# Tuning a nanobody against a MoaF-related protein

The target is a MoaF-related domain-containing protein from Enterobacterales, and the sequence used may cover just one domain.

Target sequence: MHSNIYPFVYKAYVFDYDGFVARVTFISETEINFEVLFGPAKGSVGNATYSTQQVSETQYLITWQEEDGGTVVHLDDFVKGQSYSHYTNARHEFFVMNGSICEVIA

The binder is a nanobody, numbered sequentially along its chain rather than by an antibody scheme.

Starting sequence: QVKLEESGGGLVQAGGSLRLSCAASGRTFSTYSMGWFRQTPGKERELVAAIYAADGSTHYADSVKGRFTISRDNAKSTVYLQMNSLKPEDTAVYYCAAARYGPGYGYWGPGTQVTVSS

The target's site includes strands bearing Phe20, Phe34, Tyr87, Phe95 and Met97. Around them lie a loop from Gly39 to Lys42, an acidic stretch from Glu66 to Asp68, and a loop carrying Arg91. The nanobody reaches this surface mainly through its three binding loops, CDR1, CDR2 and CDR3.

All structures here, and all judgments of whether binding rises, falls or holds, are computed rather than measured. Each variant is compared with the parent, the best design up to that point.

## S33N and G106E

With S33N and G106E in place, the target is predicted to be engaged far better than by the starting design. In CDR1, Ser33 rests against the target's Ala41 and hydrogen-bonds to the Lys42 backbone. The longer Asn33 keeps both interactions and also bonds to the Pro40 backbone. In CDR3, Gly106 only grazes the target, whereas Glu106 lies against Asn89 and makes a backbone hydrogen bond to Arg91.

The binder's Tyr101 also trades Phe20 and Val72 for Glu67 and Asp68, and its Pro103 gains Tyr87. Neither mutation can be credited alone, and both pass into the new parent.

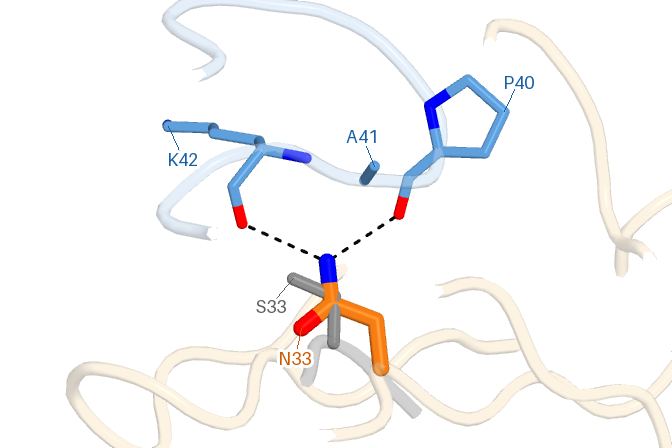
S33N beside the target's Pro40, Ala41 and Lys42, with the old side chain gray, the new one orange and target residues blue. Only one of the repeated predictions is pictured each time, with dashes for its possible hydrogen bonds; the discussion ignores those that don't recur across predictions.

## G102T

The predicted effect of G102T is much weaker binding. Gly102 in CDR3 skims the target's Phe20, Ala41 and Tyr87, and with threonine there the complex cannot be modelled reliably. The loop may need glycine's small size or its unusual backbone freedom.

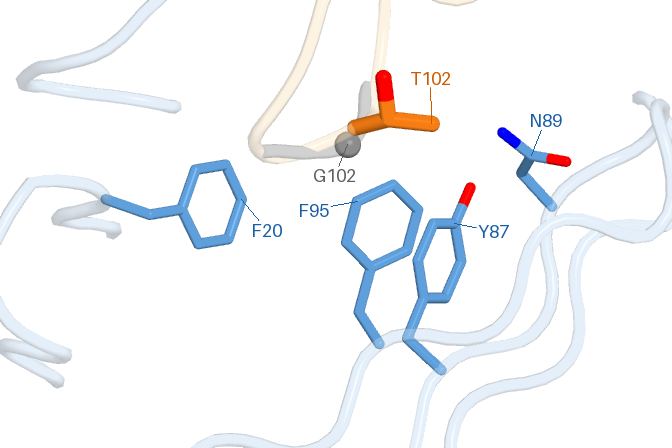
G102T with the target's Phe20, Tyr87, Asn89 and Phe95.

## Y101R

The way I see it, Y101R is a predicted loss for binding. The binder's Tyr101 lies against Phe34, Ser44 and the acidic stretch, hydrogen-bonding to Glu67. Arginine retains only Phe34 and Glu66. A positive charge looks attractive near these acids, but a broad ring apparently fits better.

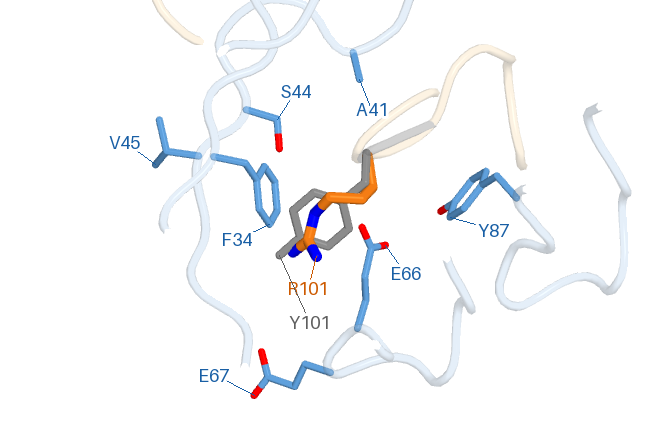
Y101R with target residues including Phe34, Ser44, Glu66 and Glu67.

## R100G and Y101T

Together, R100G and Y101T are a large predicted loss for binding. Arg100 in CDR3 makes a backbone hydrogen bond to the target's Ser44 and a salt bridge to Glu67, and glycine keeps neither. Thr101 touches Phe34 and bonds to Glu66 but covers less surface than tyrosine. The binder's Asn33 also loses its contact with Ala41.

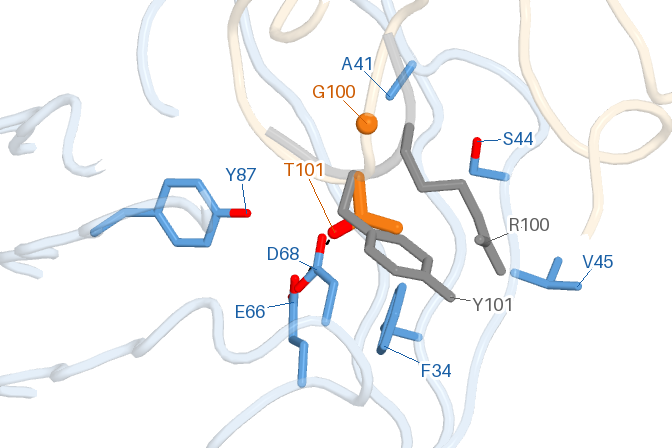
R100G and Y101T with target residues including Phe34, Ser44 and Glu66.

## Y105F and Y107F

The mutations are Y105F and Y107F, and the modelled hold on the target is looser. These CDR3 rings still meet the target's Pro40 and Arg91, respectively, so the contacts do not explain the drop. One or both of the missing hydroxyls may matter indirectly.

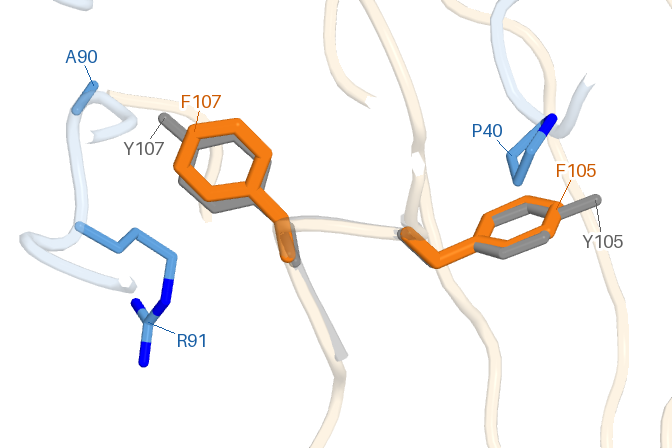
Y105F and Y107F with the target's Pro40, Ala90 and Arg91.

## Y105K and Y107W

In this binder, Y105K with Y107W sharply reduces predicted binding. No dependable pose emerges, so the new contacts are unknown. Lysine removes the ring beside the target's Pro40, tryptophan adds bulk beside Arg91, and either could be responsible.

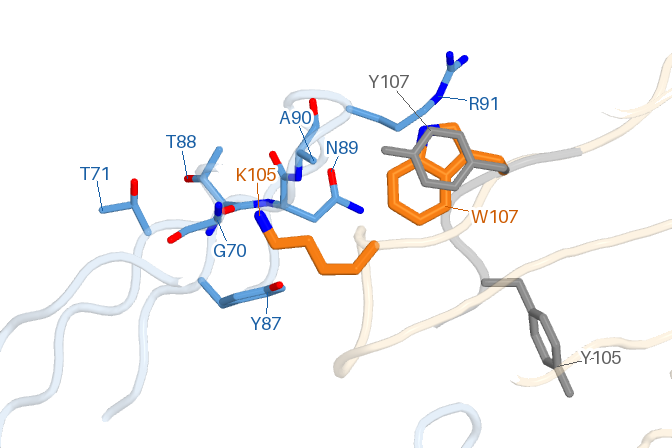
Y105K and Y107W laid onto the parent's pose, near the target's Tyr87, Asn89 and Arg91.

## R100S and Y101T

With R100S and Y101T in place, the target is predicted to be engaged less well than by the parent. Ser100 loses the Glu67 salt bridge but keeps the backbone bond to Ser44, while Thr101 again reaches only Phe34 and Glu66. The drop is milder than with Gly100 beside the same threonine, suggesting that the backbone bond, or a less flexible loop, is valuable.

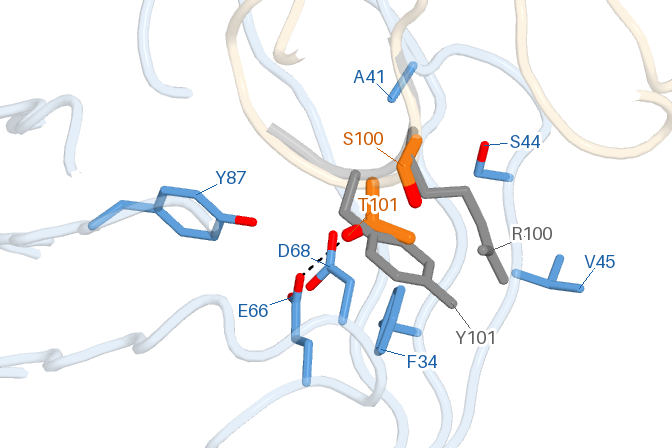
R100S and Y101T with target residues including Phe34, Ser44 and Glu66.

## R100H

The expected effect of R100H is that binding gets neither stronger nor weaker. Histidine preserves the backbone bond to the target's Ser44 and exchanges the Glu67 salt bridge for contact and a hydrogen bond with Asp68. The salt bridge therefore seems replaceable. With no clear gain, the parent keeps Arg100.

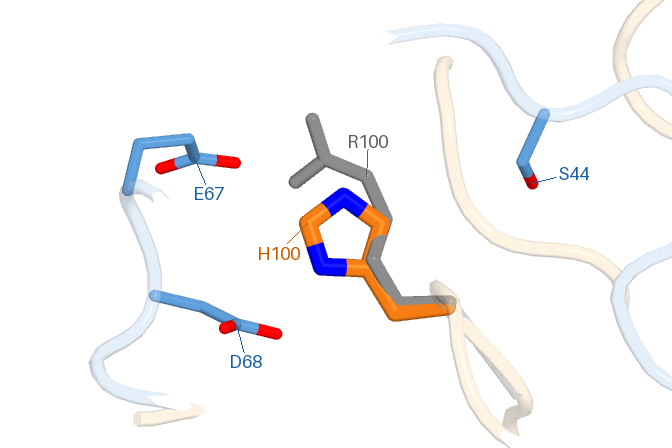
R100H with the target's Ser44, Glu67 and Asp68.

## G104F

As I read it, G104F is a large predicted loss for binding. Gly104 in CDR3 just brushes the target's Pro40. Phenylalanine reaches Phe95, but the binder's Glu106 loses Asn89. The added aromatic contact may come at the cost of the loop's shape.

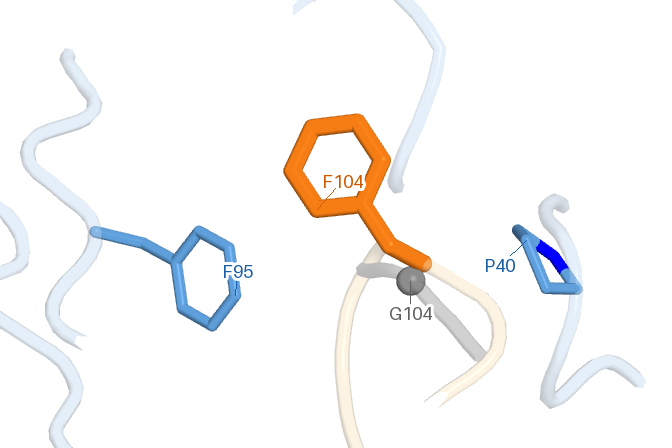
G104F with the target's Pro40 and Phe95.

## Y52G and Y105L

Y52G with Y105L is a large computed loss for binding, and the binder cannot be placed with confidence. In the parent, Tyr52 of CDR2 lies along the target's Lys42, and Tyr105 against Pro40. Both rings leave the same target loop at once, so their contributions cannot be separated.

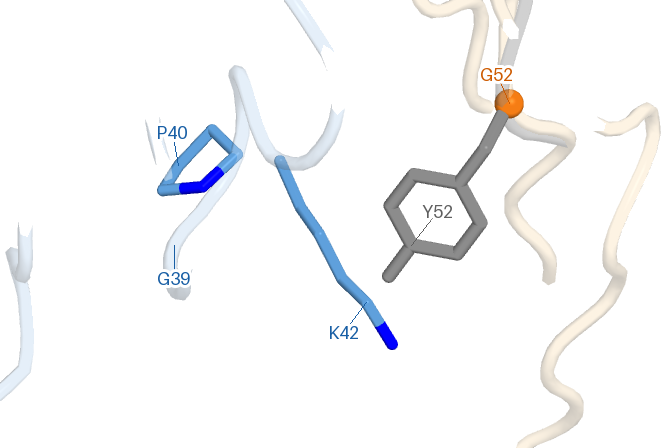
Y52G laid onto the parent's pose, with the target's Gly39, Pro40 and Lys42.

## A99W

The mutation is A99W, and the predicted hold on the target is much looser. Ala99 in CDR3 sets its methyl group against the target's Pro40. Tryptophan yields no trustworthy pose, plausibly because its double ring has no room there.

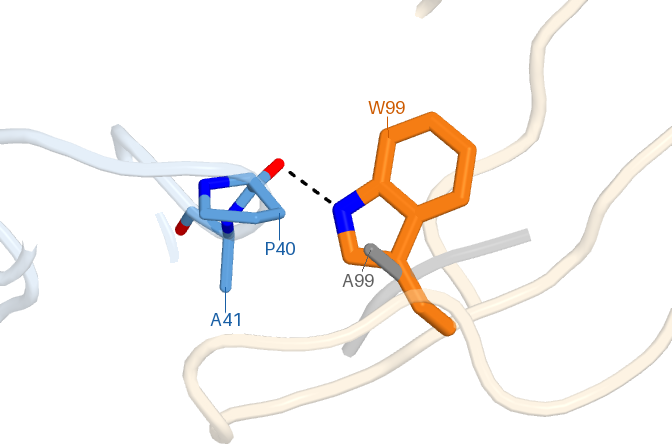
A99W with the target's Pro40 and Ala41.

## Y105H and Y107W

In this binder, Y105H with Y107W greatly reduces expected binding and leaves the pose unresolved. Histidine offers the target's Pro40 a smaller, more polar ring than tyrosine. Trp107, replacing the tyrosine beside Arg91, is shared with the Lys105 variant, which makes it a suspect, though it is never tested alone.

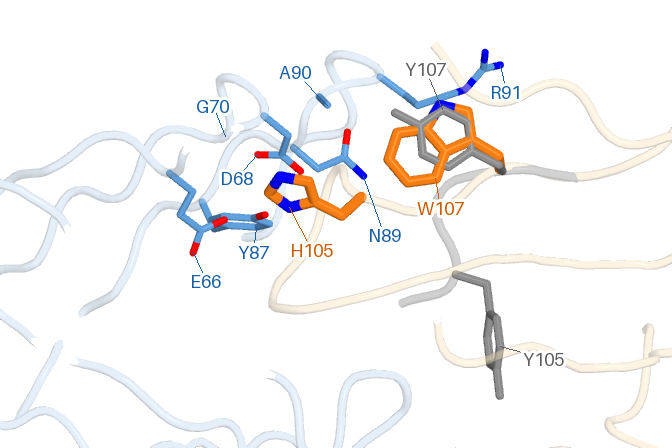
Y105H and Y107W laid onto the parent's pose, near the target's Asp68, Tyr87, Asn89 and Arg91.

## N33F

With N33F in place, the target is predicted to be engaged far worse than by the parent, and no reliable complex emerges. The binder's Asn33 hydrogen-bonds to the backbone of Pro40 and Lys42. Phenylalanine is larger and its side chain cannot make such bonds, so this spot probably needs a compact polar residue.

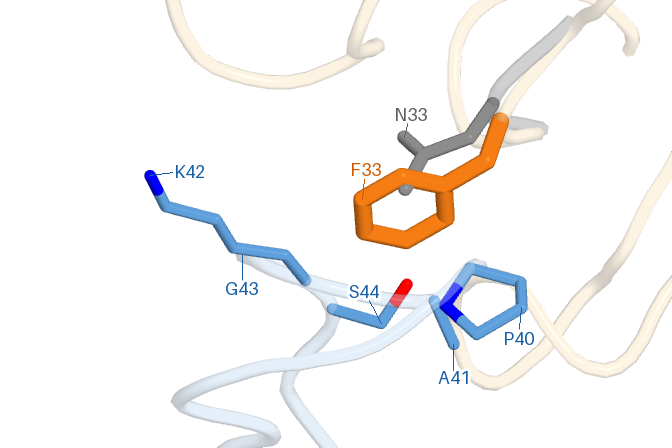
N33F laid onto the parent's pose, beside the target's Pro40 through Ser44.

## G102H

The predicted effect of G102H is far weaker binding, again without a credible pose. Threonine and histidine differ in shape, yet both fare badly at this position near the target's Phe20 and Tyr87. That strengthens the inference that glycine itself is needed.

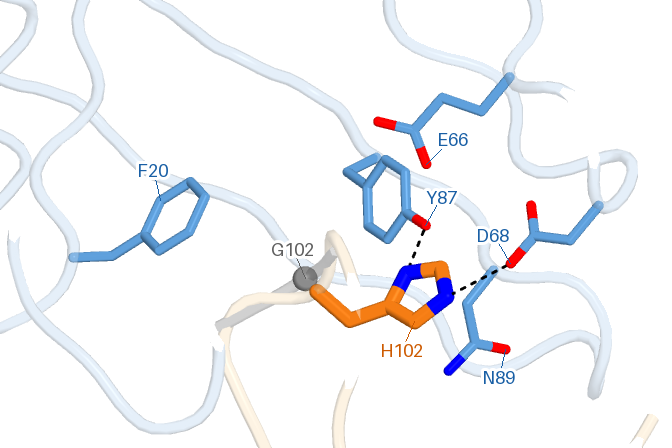
G102H with target residues including Phe20, Tyr87 and Asn89.

## R100E and Y101P

To my eye, R100E with Y101P is a large predicted loss for binding. The pose is too uncertain to show contacts. Glutamate could be repelled by the target's Glu67, arginine's former partner, while proline removes the aromatic ring beside Phe34 and constrains the backbone.

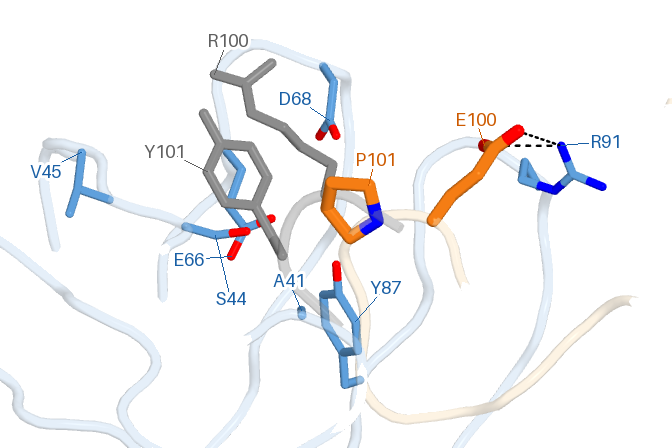
R100E and Y101P with target residues including Ser44, Glu66 and Asp68.

## A54L and P103A

A54L with P103A is a large modelled loss for binding, with no convincing placement of the binder. Ala54 in CDR2 sits against the target's Gly43, where leucine may be too big. Pro103 nestles among Phe20, Tyr87, Phe95 and Met97, and alanine would offer less nonpolar surface and less rigidity. Either mutation could account for the result.

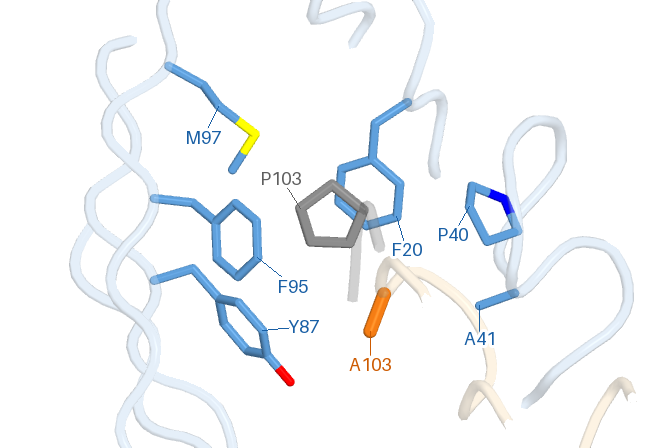
P103A laid onto the parent's pose, with target residues including Phe20, Tyr87, Phe95 and Met97.

## T31V

The mutation is T31V, and the predicted hold on the target is tighter. Valine swaps the hydroxyl of this CDR1 threonine for a methyl group. Both residues only graze the target's Ser44, so their contacts do not explain the gain. T31V is carried forward.

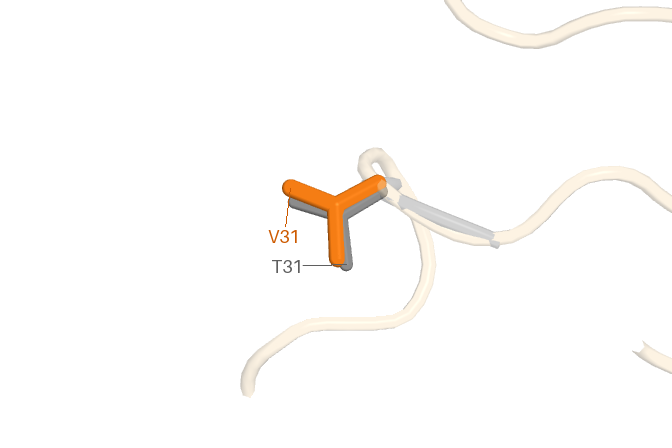
T31V, with no target residue close enough to be drawn.

## The resulting design

The best design overall combines T31V, S33N and G106E. It is predicted to bind far better than the starting nanobody, with a confidently modelled interface.

Final sequence: QVKLEESGGGLVQAGGSLRLSCAASGRTFSVYNMGWFRQTPGKERELVAAIYAADGSTHYADSVKGRFTISRDNAKSTVYLQMNSLKPEDTAVYYCAAARYGPGYEYWGPGTQVTVSS

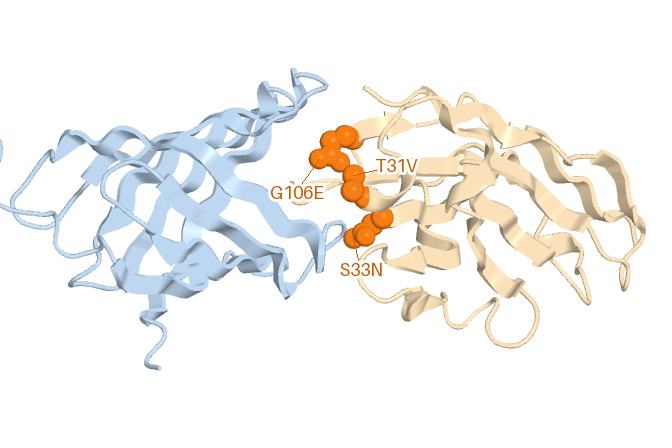
The whole final complex, with the target pale blue, the binder pale orange and side chains that differ from the start as orange spheres.

## What this target wants from a binder

Along the target's Pro40 to Gly43, the predictions favor a compact hydrogen-bonding residue at binder position 33, preferably asparagine, and a small one at 99. The best design also keeps Tyr52, Ala54 and Tyr105 here, though each is changed only in a pair.

Near the acidic stretch, the predictions favor tyrosine at 101 and a residue at 100 that preserves the backbone bond to Ser44, with arginine and histidine about equal. Binder Pro103 meets the hydrophobic patch, flanked by glycines at 102 and 104. Glu106 and Tyr107 cover the target's Asn89 and Arg91, and valine is preferred to threonine at 31.

The predictions argue against replacing those glycines, adding bulk at 33 or 99, and substituting the CDR3 tyrosines, even when the new side chain promises an extra contact or a complementary charge.